# A helical minibinder for a Hymenobacter colicin immunity domain

The starting design is a 63-residue minibinder with three helices: RQLIYLLEQISDSSSISIFKQAQKKITQIIKLVSENPEKVKELIEEVLDFESEILKPYWEFYD

Its target is a colicin immunity domain-containing protein from Hymenobacter: MNEANYRPIIEAYLGQQLSVDAYITAFMRQWKNDRDAQQPTSQQTTSDTLFARMMDRLFTSCDCYDENPEGPVGISESTLRDEVALFHPILWD

Co-folded model of the target and the binder:
């Protein structure tokens, strides 16, 4: 999992250069590609890092996003954006 | 969307409660970030560890 592939997506969203829908599409595509590229021999290098865990959490929040949050797990855009903003300085500060 | 179906397939209401608890903890950390920035990373790591065992199948089987 390569930080360079996520940083532009996250910073474009926080800088309001991507809509929430465009952010979700780009983030989830990158995350699926990284997951699907994992091999048993490469598992030791990325899957347990703090970075990888934080991307898994942001992916989960993308999946939970709902324009009209309902049910037990739905979140608003403002909640999604706040999580991304919380994580950015931890990742790249 | 797939998360709720996975949690229901695990058929354990405590898994949904644990996931909601993790979301609530992150929201609380957001409210506290200005008071103690160096603690924020530690608290986030604890939340991630707390939910990871439950969400591992979700991440593995996400379509």
């Amino acid at each position: 999992m390569n930080e360079a592939n996520y940083r532009p997506i996250i910073e474009a969203y926080l800088g309001q250069q991507l809509s929430v829908d465009a952010y979700i599409t780009a983030f989830m595509r990158q995350w699926k590609n990284d997951r699907d590229a994992q091999q048993p021999t490469s598992q030791q290098t990325t899957s347990d890092t703090l970075f990888a865990r934080m991307m898994d959490r942001l992916f989960t929040s993308c999946d939970c996003y709902d324009e009209n949050p309902e049910g037990p797990v739905g979140i608003s855009e403002s909640t999604l954006r706040d999580e991304v903003a919380l994580f950015h300085p931890i990742l790249w500060d | 969307r797939q998360l709720i179906y996975l949690l229901e397939q695990i058929s354990d209401s405590s898994s949904i409660s644990i996931f909601k608890q993790a979301q609530k903890k992150i929201t609380q950390i957001i409210k506290l970030v200005s008071e103690n920035p160096e603690k924020v990373k530690e608290l986030i790591e604890e939340v991630l560890d707390f939910e990871s065992e439950i969400l591992k199948p979700y991440w593995e089987f996400y379509d």

The binder's N-terminus hydrogen-bonds to target Asp63, and its second helix runs from target Pro72 and Val73 to Leu86. Its third helix crosses target Ile90, Arg53 and Arg57 and ends in an aromatic cluster near target Trp31 and Phe59.

Every structure and binding verdict here comes from computation rather than experiment. Each round is compared with the incumbent, the best design so far, and every change is to the binder.

## The third helix and the N-terminus

Round 1. With Glu51→Tyr, is binding tightened or loosened?

Result: Loosened, according to the prediction. Glu51, on the binder's third helix, forms a salt bridge with target Arg57. Tyrosine replaces that charge with a bulky ring, a plausible cost, but the variant cannot be placed reliably on the target.

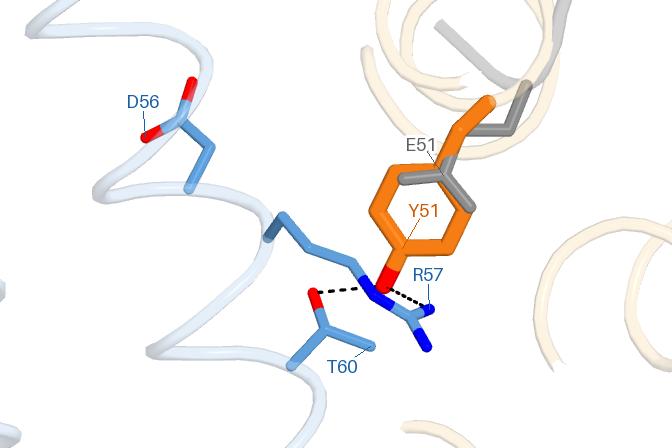
Glu51→Tyr, with the old side chain in gray, the new in orange, and target Asp56, Arg57 and Thr60 in blue. Each close-up shows one of several predicted models, with close polar atoms joined by dashes; the text counts only contacts that most of the models share.

Round 2. True or false: the Arg1→Lys variant would outperform the incumbent in binding the target.

Result: False, the two are predicted to roughly tie, so the starting design stays. Lysine keeps the positive charge and hydrogen bonds to target Asp63 and the Tyr65 backbone. It loses a backbone-to-backbone bond with Asp63, apparently at little cost.

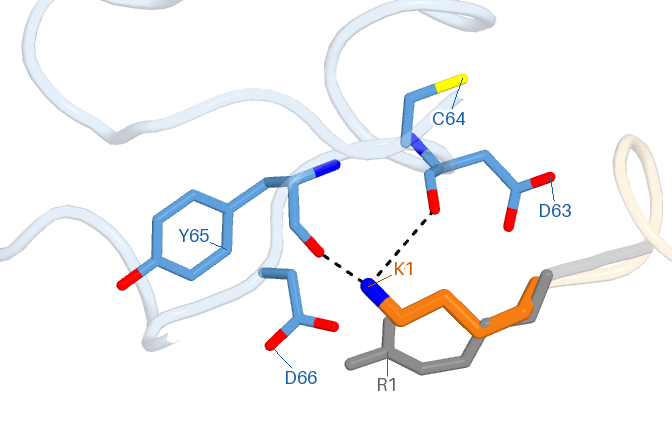
Arg1→Lys beside target Asp63, Cys64, Tyr65 and Asp66.

Round 3. Is Leu48→Arg + Phe61→Leu likely to harm binding?

Result: Yes, it is predicted to be harmful. On the binder's third helix, Leu48 rests against target Arg53, Met54 and Arg57, while binder Phe61 only grazes target Arg35. The variant has no dependable bound arrangement. A new positive charge beside two arginines may be repelled, though the two changes cannot be separated.

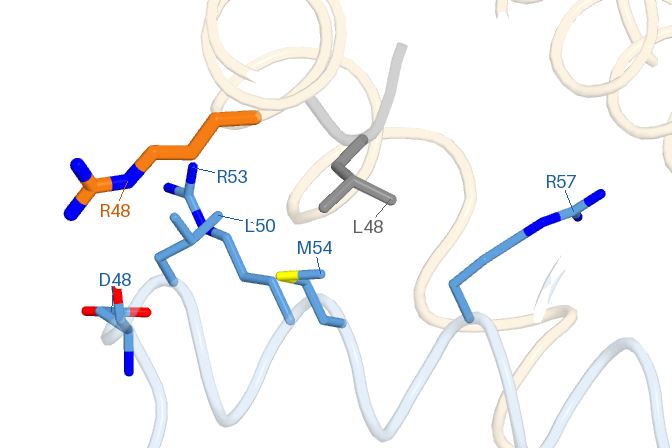
Leu48→Arg laid onto the earlier design's pose, near target Leu50, Arg53, Met54 and Arg57.

Round 4. What happens to binding in the Leu3→Ile variant?

Result: It is expected to go up, and this variant becomes the incumbent. In the binder's first helix, isoleucine keeps leucine's backbone hydrogen bond to target Asp63 and adds packing against Asp63 and Cys64. Branching near the backbone may suit this surface. Elsewhere, binder Arg1 gains a salt bridge to target Asp66, binder Gln23 meets target Val73, and binder Tyr62 loses its hydrogen bond to Asp63.

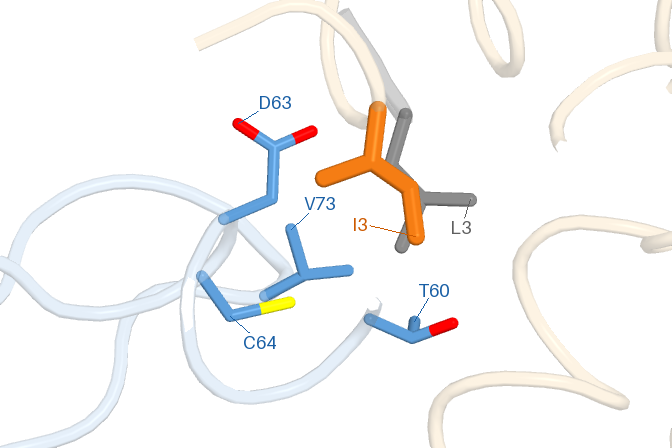
Leu3→Ile with target Thr60, Asp63, Cys64 and Val73.

## The aromatic cluster and the helix leading to it

Round 5. Does Trp59→Asp affect how the binder binds the target?

Result: It seems to: predicted binding weakens sharply. Binder Trp59 lies against target Trp31 and Asp56 and hydrogen-bonds to target Thr60 and, through its backbone, Arg35. Aspartate removes the broad ring and could repel Asp56, although the variant's placement is too uncertain to confirm this.

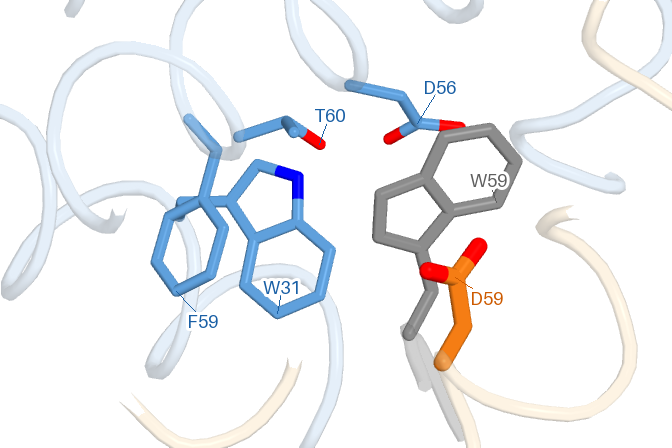
Trp59→Asp among target Trp31, Asp56, Phe59 and Thr60.

Round 6. What do you predict Glu60→His + Phe61→Trp does to complex formation?

Result: Complex formation is predicted to be strongly disfavoured. Both original residues merely brush target Arg35; histidine still does, while tryptophan finds no lasting partner. Binder Tyr62 regains its bond to target Asp63, but binder Gln23, Val40 and Tyr58 lose contact with target Val73, Leu86 and Phe59, respectively. This suggests a wider shift in fit, attributable to neither change alone.

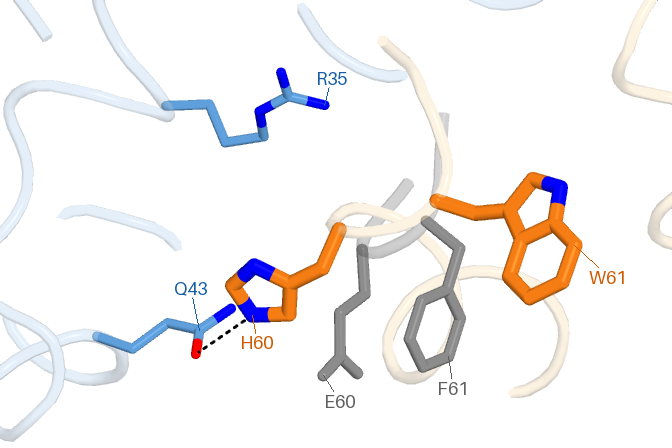
Glu60→His + Phe61→Trp near target Arg35 and Gln43.

Round 7. With Leu55→Ser, is binding tightened or loosened?

Result: Greatly loosened, as modelled. Binder Leu55 only skims target Thr60, serine makes no steady contact, and binder Tyr62 recovers its bond to target Asp63. These contacts do not explain the drop. Leucine may support the binder's own fold, since serine is less hydrophobic and a poorer helix former.

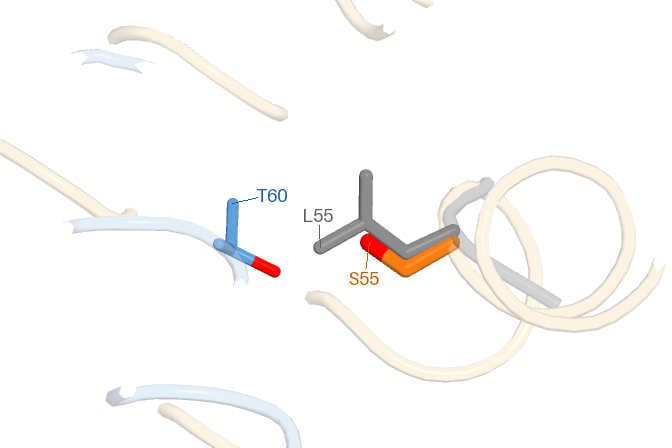
Leu55→Ser next to target Thr60.

Round 8. True or false: the Leu48→Val variant would bind better than the incumbent.

Result: False, it is predicted to underperform. Valine retains leucine's contacts with target Arg53, Met54 and Arg57 and adds Phe87. Other contacts appear too, but binder Ile3, Gln23 and Tyr58 part from target Cys64, Val73 and Phe59, respectively. The shorter, less helix-friendly side chain may alter how the binder sits.

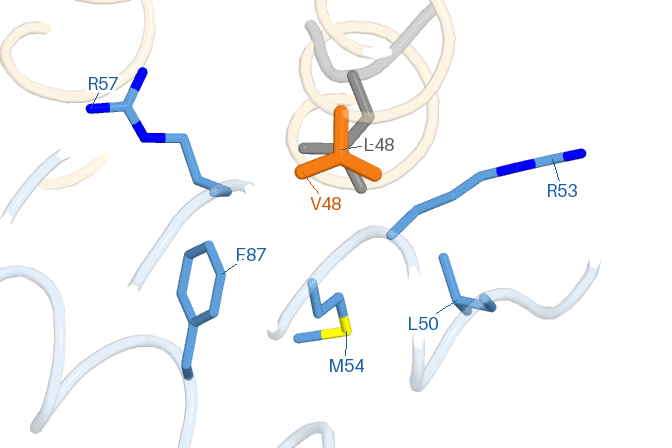
Leu48→Val with target Arg53, Met54, Arg57 and Phe87.

## Around the target's Asp63 and Arg57

Round 9. Is Ile3→Met likely to be harmful to binding?

Result: Yes, harm is predicted. Methionine preserves the backbone hydrogen bond and packing with target Asp63 but loses Cys64. Binder Tyr58 also stops packing against target Thr60 and Asp63, though binder Tyr62 regains its hydrogen bond. A flexible, unbranched chain may brace this corner less well.

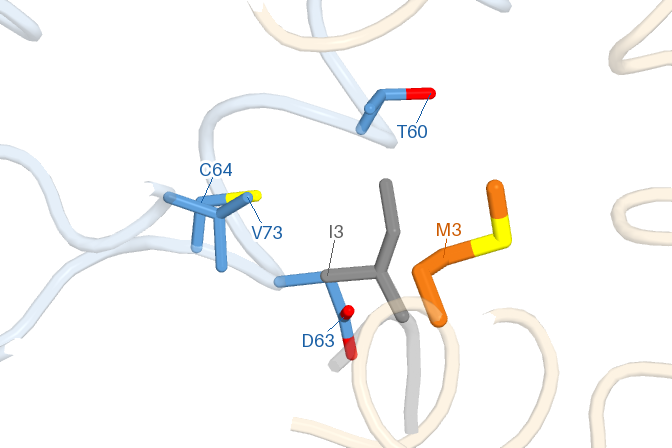
Ile3→Met beside target Thr60, Asp63, Cys64 and Val73.

Round 10. What happens to binding with Glu51→Tyr, now that the binder carries Ile3?

Result: It is expected to fall steeply. The change again removes the charge that pairs with target Arg57, and again no trustworthy placement emerges. The added packing at binder position 3 apparently cannot compensate.

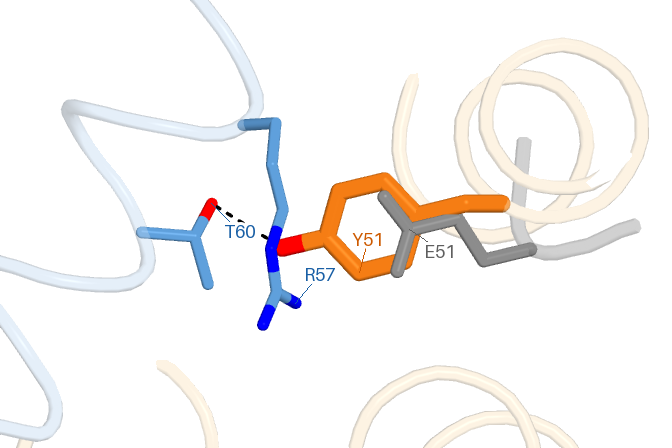
Glu51→Tyr beside target Arg57 and Thr60.

Round 11. Does Arg1→Asn + Lys24→Glu affect binding?

Result: It seems to: predicted binding improves, and both changes join Ile3 in the incumbent. Binder Arg1 had packed against target Asp63, Cys64 and Asp66, with a salt bridge to the last; asparagine makes just a backbone hydrogen bond to Asp63. Position 24, on the binder's second helix, has no steady target contact before or after. The contacts leave the gain unexplained. Asparagine might cap the first helix, or the more negative overall charge might help, but neither change is tested alone.

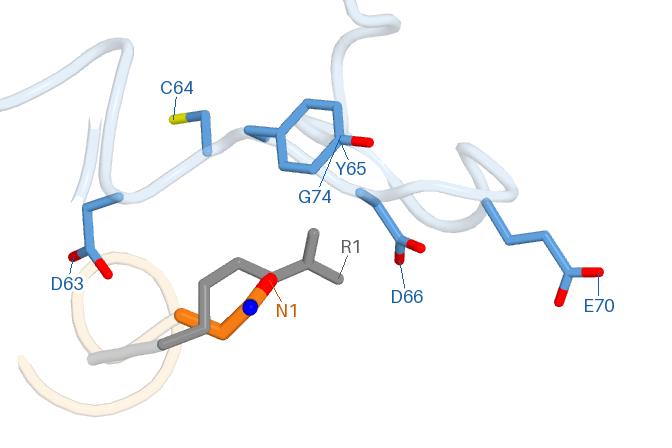
Arg1→Asn near target Asp63, Cys64, Tyr65 and Asp66.

## The second helix and its neighbours

Round 12. What outcome do you predict for complex formation with Ile29→Ala?

Result: It is predicted to be disfavoured. Binder Ile29 presses against target Leu86, which alanine scarcely reaches. Despite some new contacts elsewhere, binder Lys41 and Ile44 lose target Ile90, and binder Ile4 loses target Pro72. The hydrophobic patch around Leu86 seems to need more bulk than a methyl group supplies.

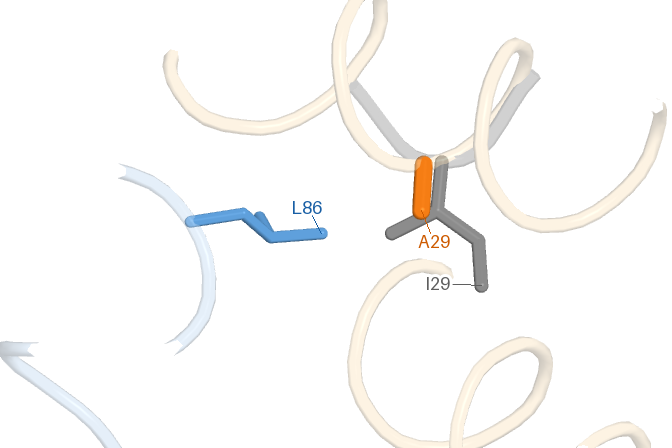
Ile29→Ala opposite target Leu86.

Round 13. With Ile26→Thr, is binding tightened or loosened?

Result: Tightened, by prediction, and the change is carried forward. Threonine keeps isoleucine's packing against target Glu83 and adds a hydrogen bond to target Arg57. A small, neutral, polar side chain plausibly suits a site between opposite charges. Binder Phe19, Ile30 and Val40 also pick up target Arg57, Glu83 and Ile90, respectively.

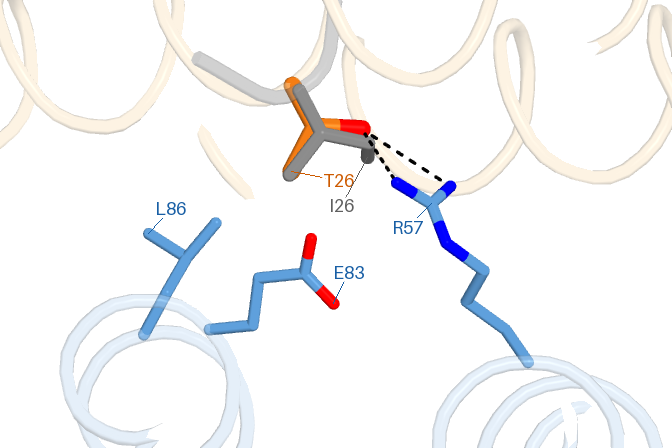
Ile26→Thr with target Arg57, Glu83 and Leu86.

Round 14. True or false: the Glu51→Asn variant would outperform the incumbent.

Result: False, it is predicted to bind far less well. Asparagine touches target Arg57 and hydrogen-bonds to target Thr60 and the Asp56 backbone, but the salt bridge is gone. Elsewhere, gains include a bridge from binder Glu45 to target Arg53, while binder Ile3 loses target Cys64, and binder Ile4 and Ile16 lose target Pro72. Together with the tyrosine results, this suggests that position 51 needs its negative charge.

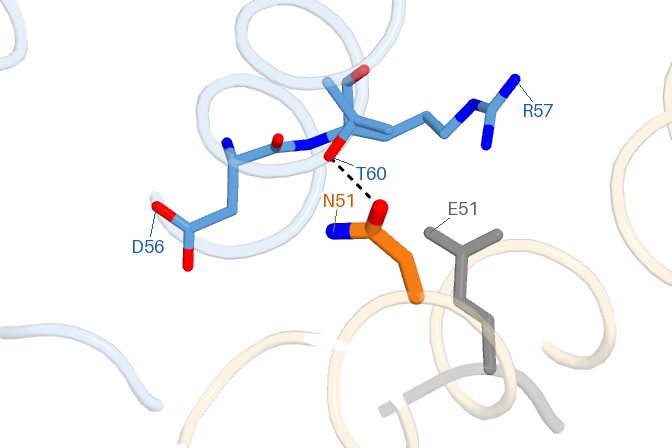
Glu51→Asn among target Asp56, Arg57 and Thr60.

Round 15. Is Gln23→Lys likely to harm binding?

Result: Yes, the predicted harm is large. Both residues lie against target Val73 and hydrogen-bond to its backbone, so the local contacts offer no explanation. Binder Phe19 loses target Arg57, and binder Val40 loses target Ile90. Added positive charge near Arg57 is one possible cause.

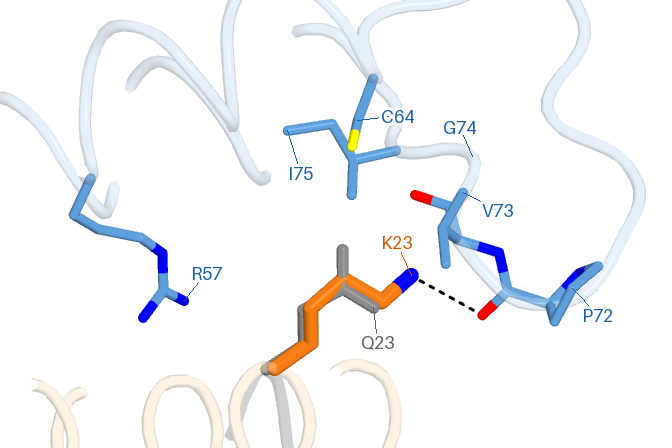
Gln23→Lys near target Arg57, Pro72, Val73 and Ile75.

Round 16. What happens to binding in the Thr26→Asp variant?

Result: It is expected to drop a long way. Binder Thr26 hydrogen-bonds to target Arg57 and touches target Glu83; the aspartate variant cannot be positioned with confidence. Aspartate might attract Arg57, but repulsion from Glu83 and the cost of burying a charge could outweigh that.

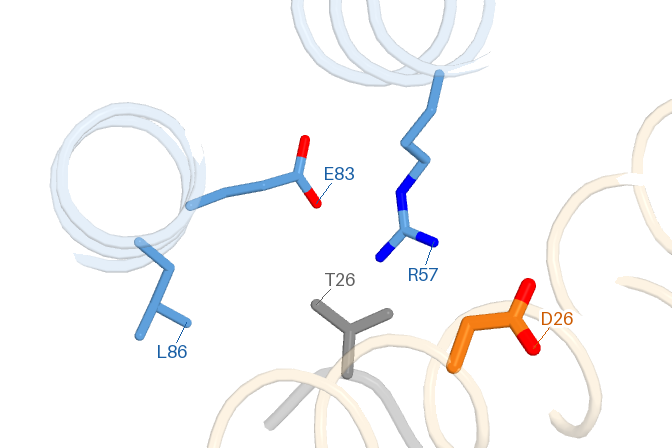
Thr26→Asp with target Arg57, Glu83 and Leu86.

## The first helix

Round 17. Does Ile3→Met affect binding in the current incumbent?

Result: It seems to: computed binding weakens. This time methionine keeps both the backbone bond to target Asp63 and the contact with Cys64, and it adds target Val73. However, binder Phe19 loses Cys64 and binder Ile30 loses target Glu83. Both methionine rounds thus disturb other residues' packing, suggesting that isoleucine's shape matters more than extra reach.

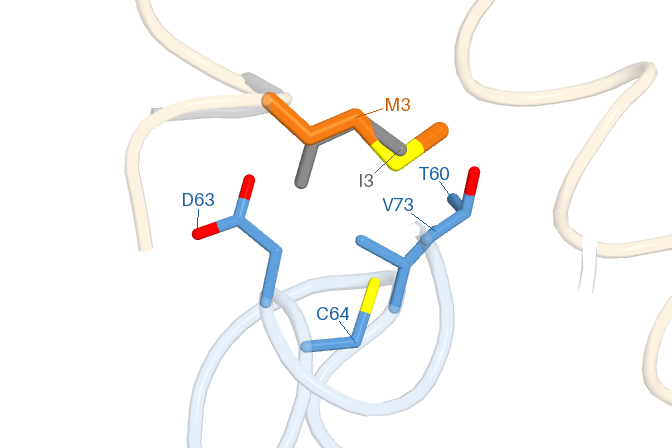
Ile3→Met with target Thr60, Asp63, Cys64 and Val73.

Round 18. How do you predict Gln2→Arg affects complex formation?

Result: It is predicted to leave it essentially unaffected, so the incumbent stays. Either residue hydrogen-bonds to target Asp63 through its backbone, which probably explains why the swap matters little.

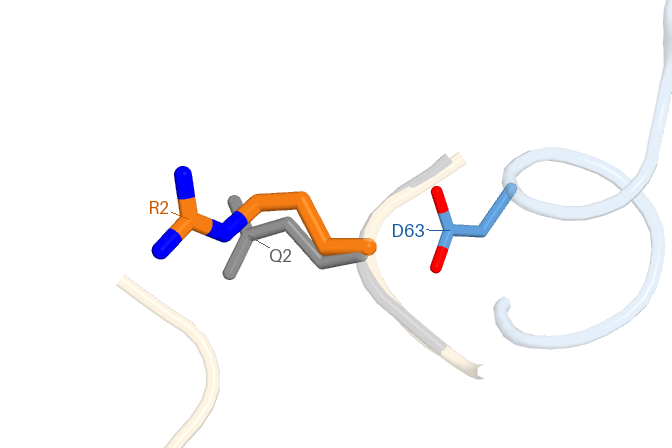
Gln2→Arg beside target Asp63.

## The whole interface

The best design comes from round 13 and carries Arg1→Asn + Leu3→Ile + Lys24→Glu + Ile26→Thr. It is predicted to bind far better than the start, with a confidently modelled interface.

Its sequence is: NQIIYLLEQISDSSSISIFKQAQEKTTQIIKLVSENPEKVKELIEEVLDFESEILKPYWEFYD

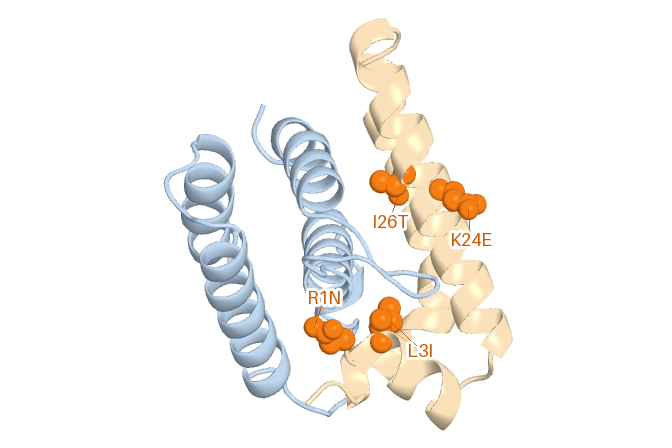
The final complex, with the target pale blue, the binder pale orange, and side chains that differ from the start as orange spheres.

Around target Arg57, the predictions favor a binder with glutamate at 51 for the salt bridge, neutral threonine at 26 for a hydrogen bond, and leucine at 48 for packing. Elsewhere they favor binder Ile3 against target Cys64, binder Gln23 against target Val73, binder Ile29 against target Leu86, and binder Trp59 against target Trp31. Binder Leu55 appears worth keeping despite its faint contact. Binder positions 1 and 2, which can engage target Asp63 through their backbones, are more forgiving.

The predictions argue against removing the binder's charge at 51, introducing lysine at 23 or aspartate at 26 or 59, shrinking the hydrophobic residues at 29, 48 or 55, and placing methionine at 3. Both paired changes involving binder Phe61 also fare poorly. Throughout, they favor matching charge and shape across the whole interface over simply adding contacts at one position.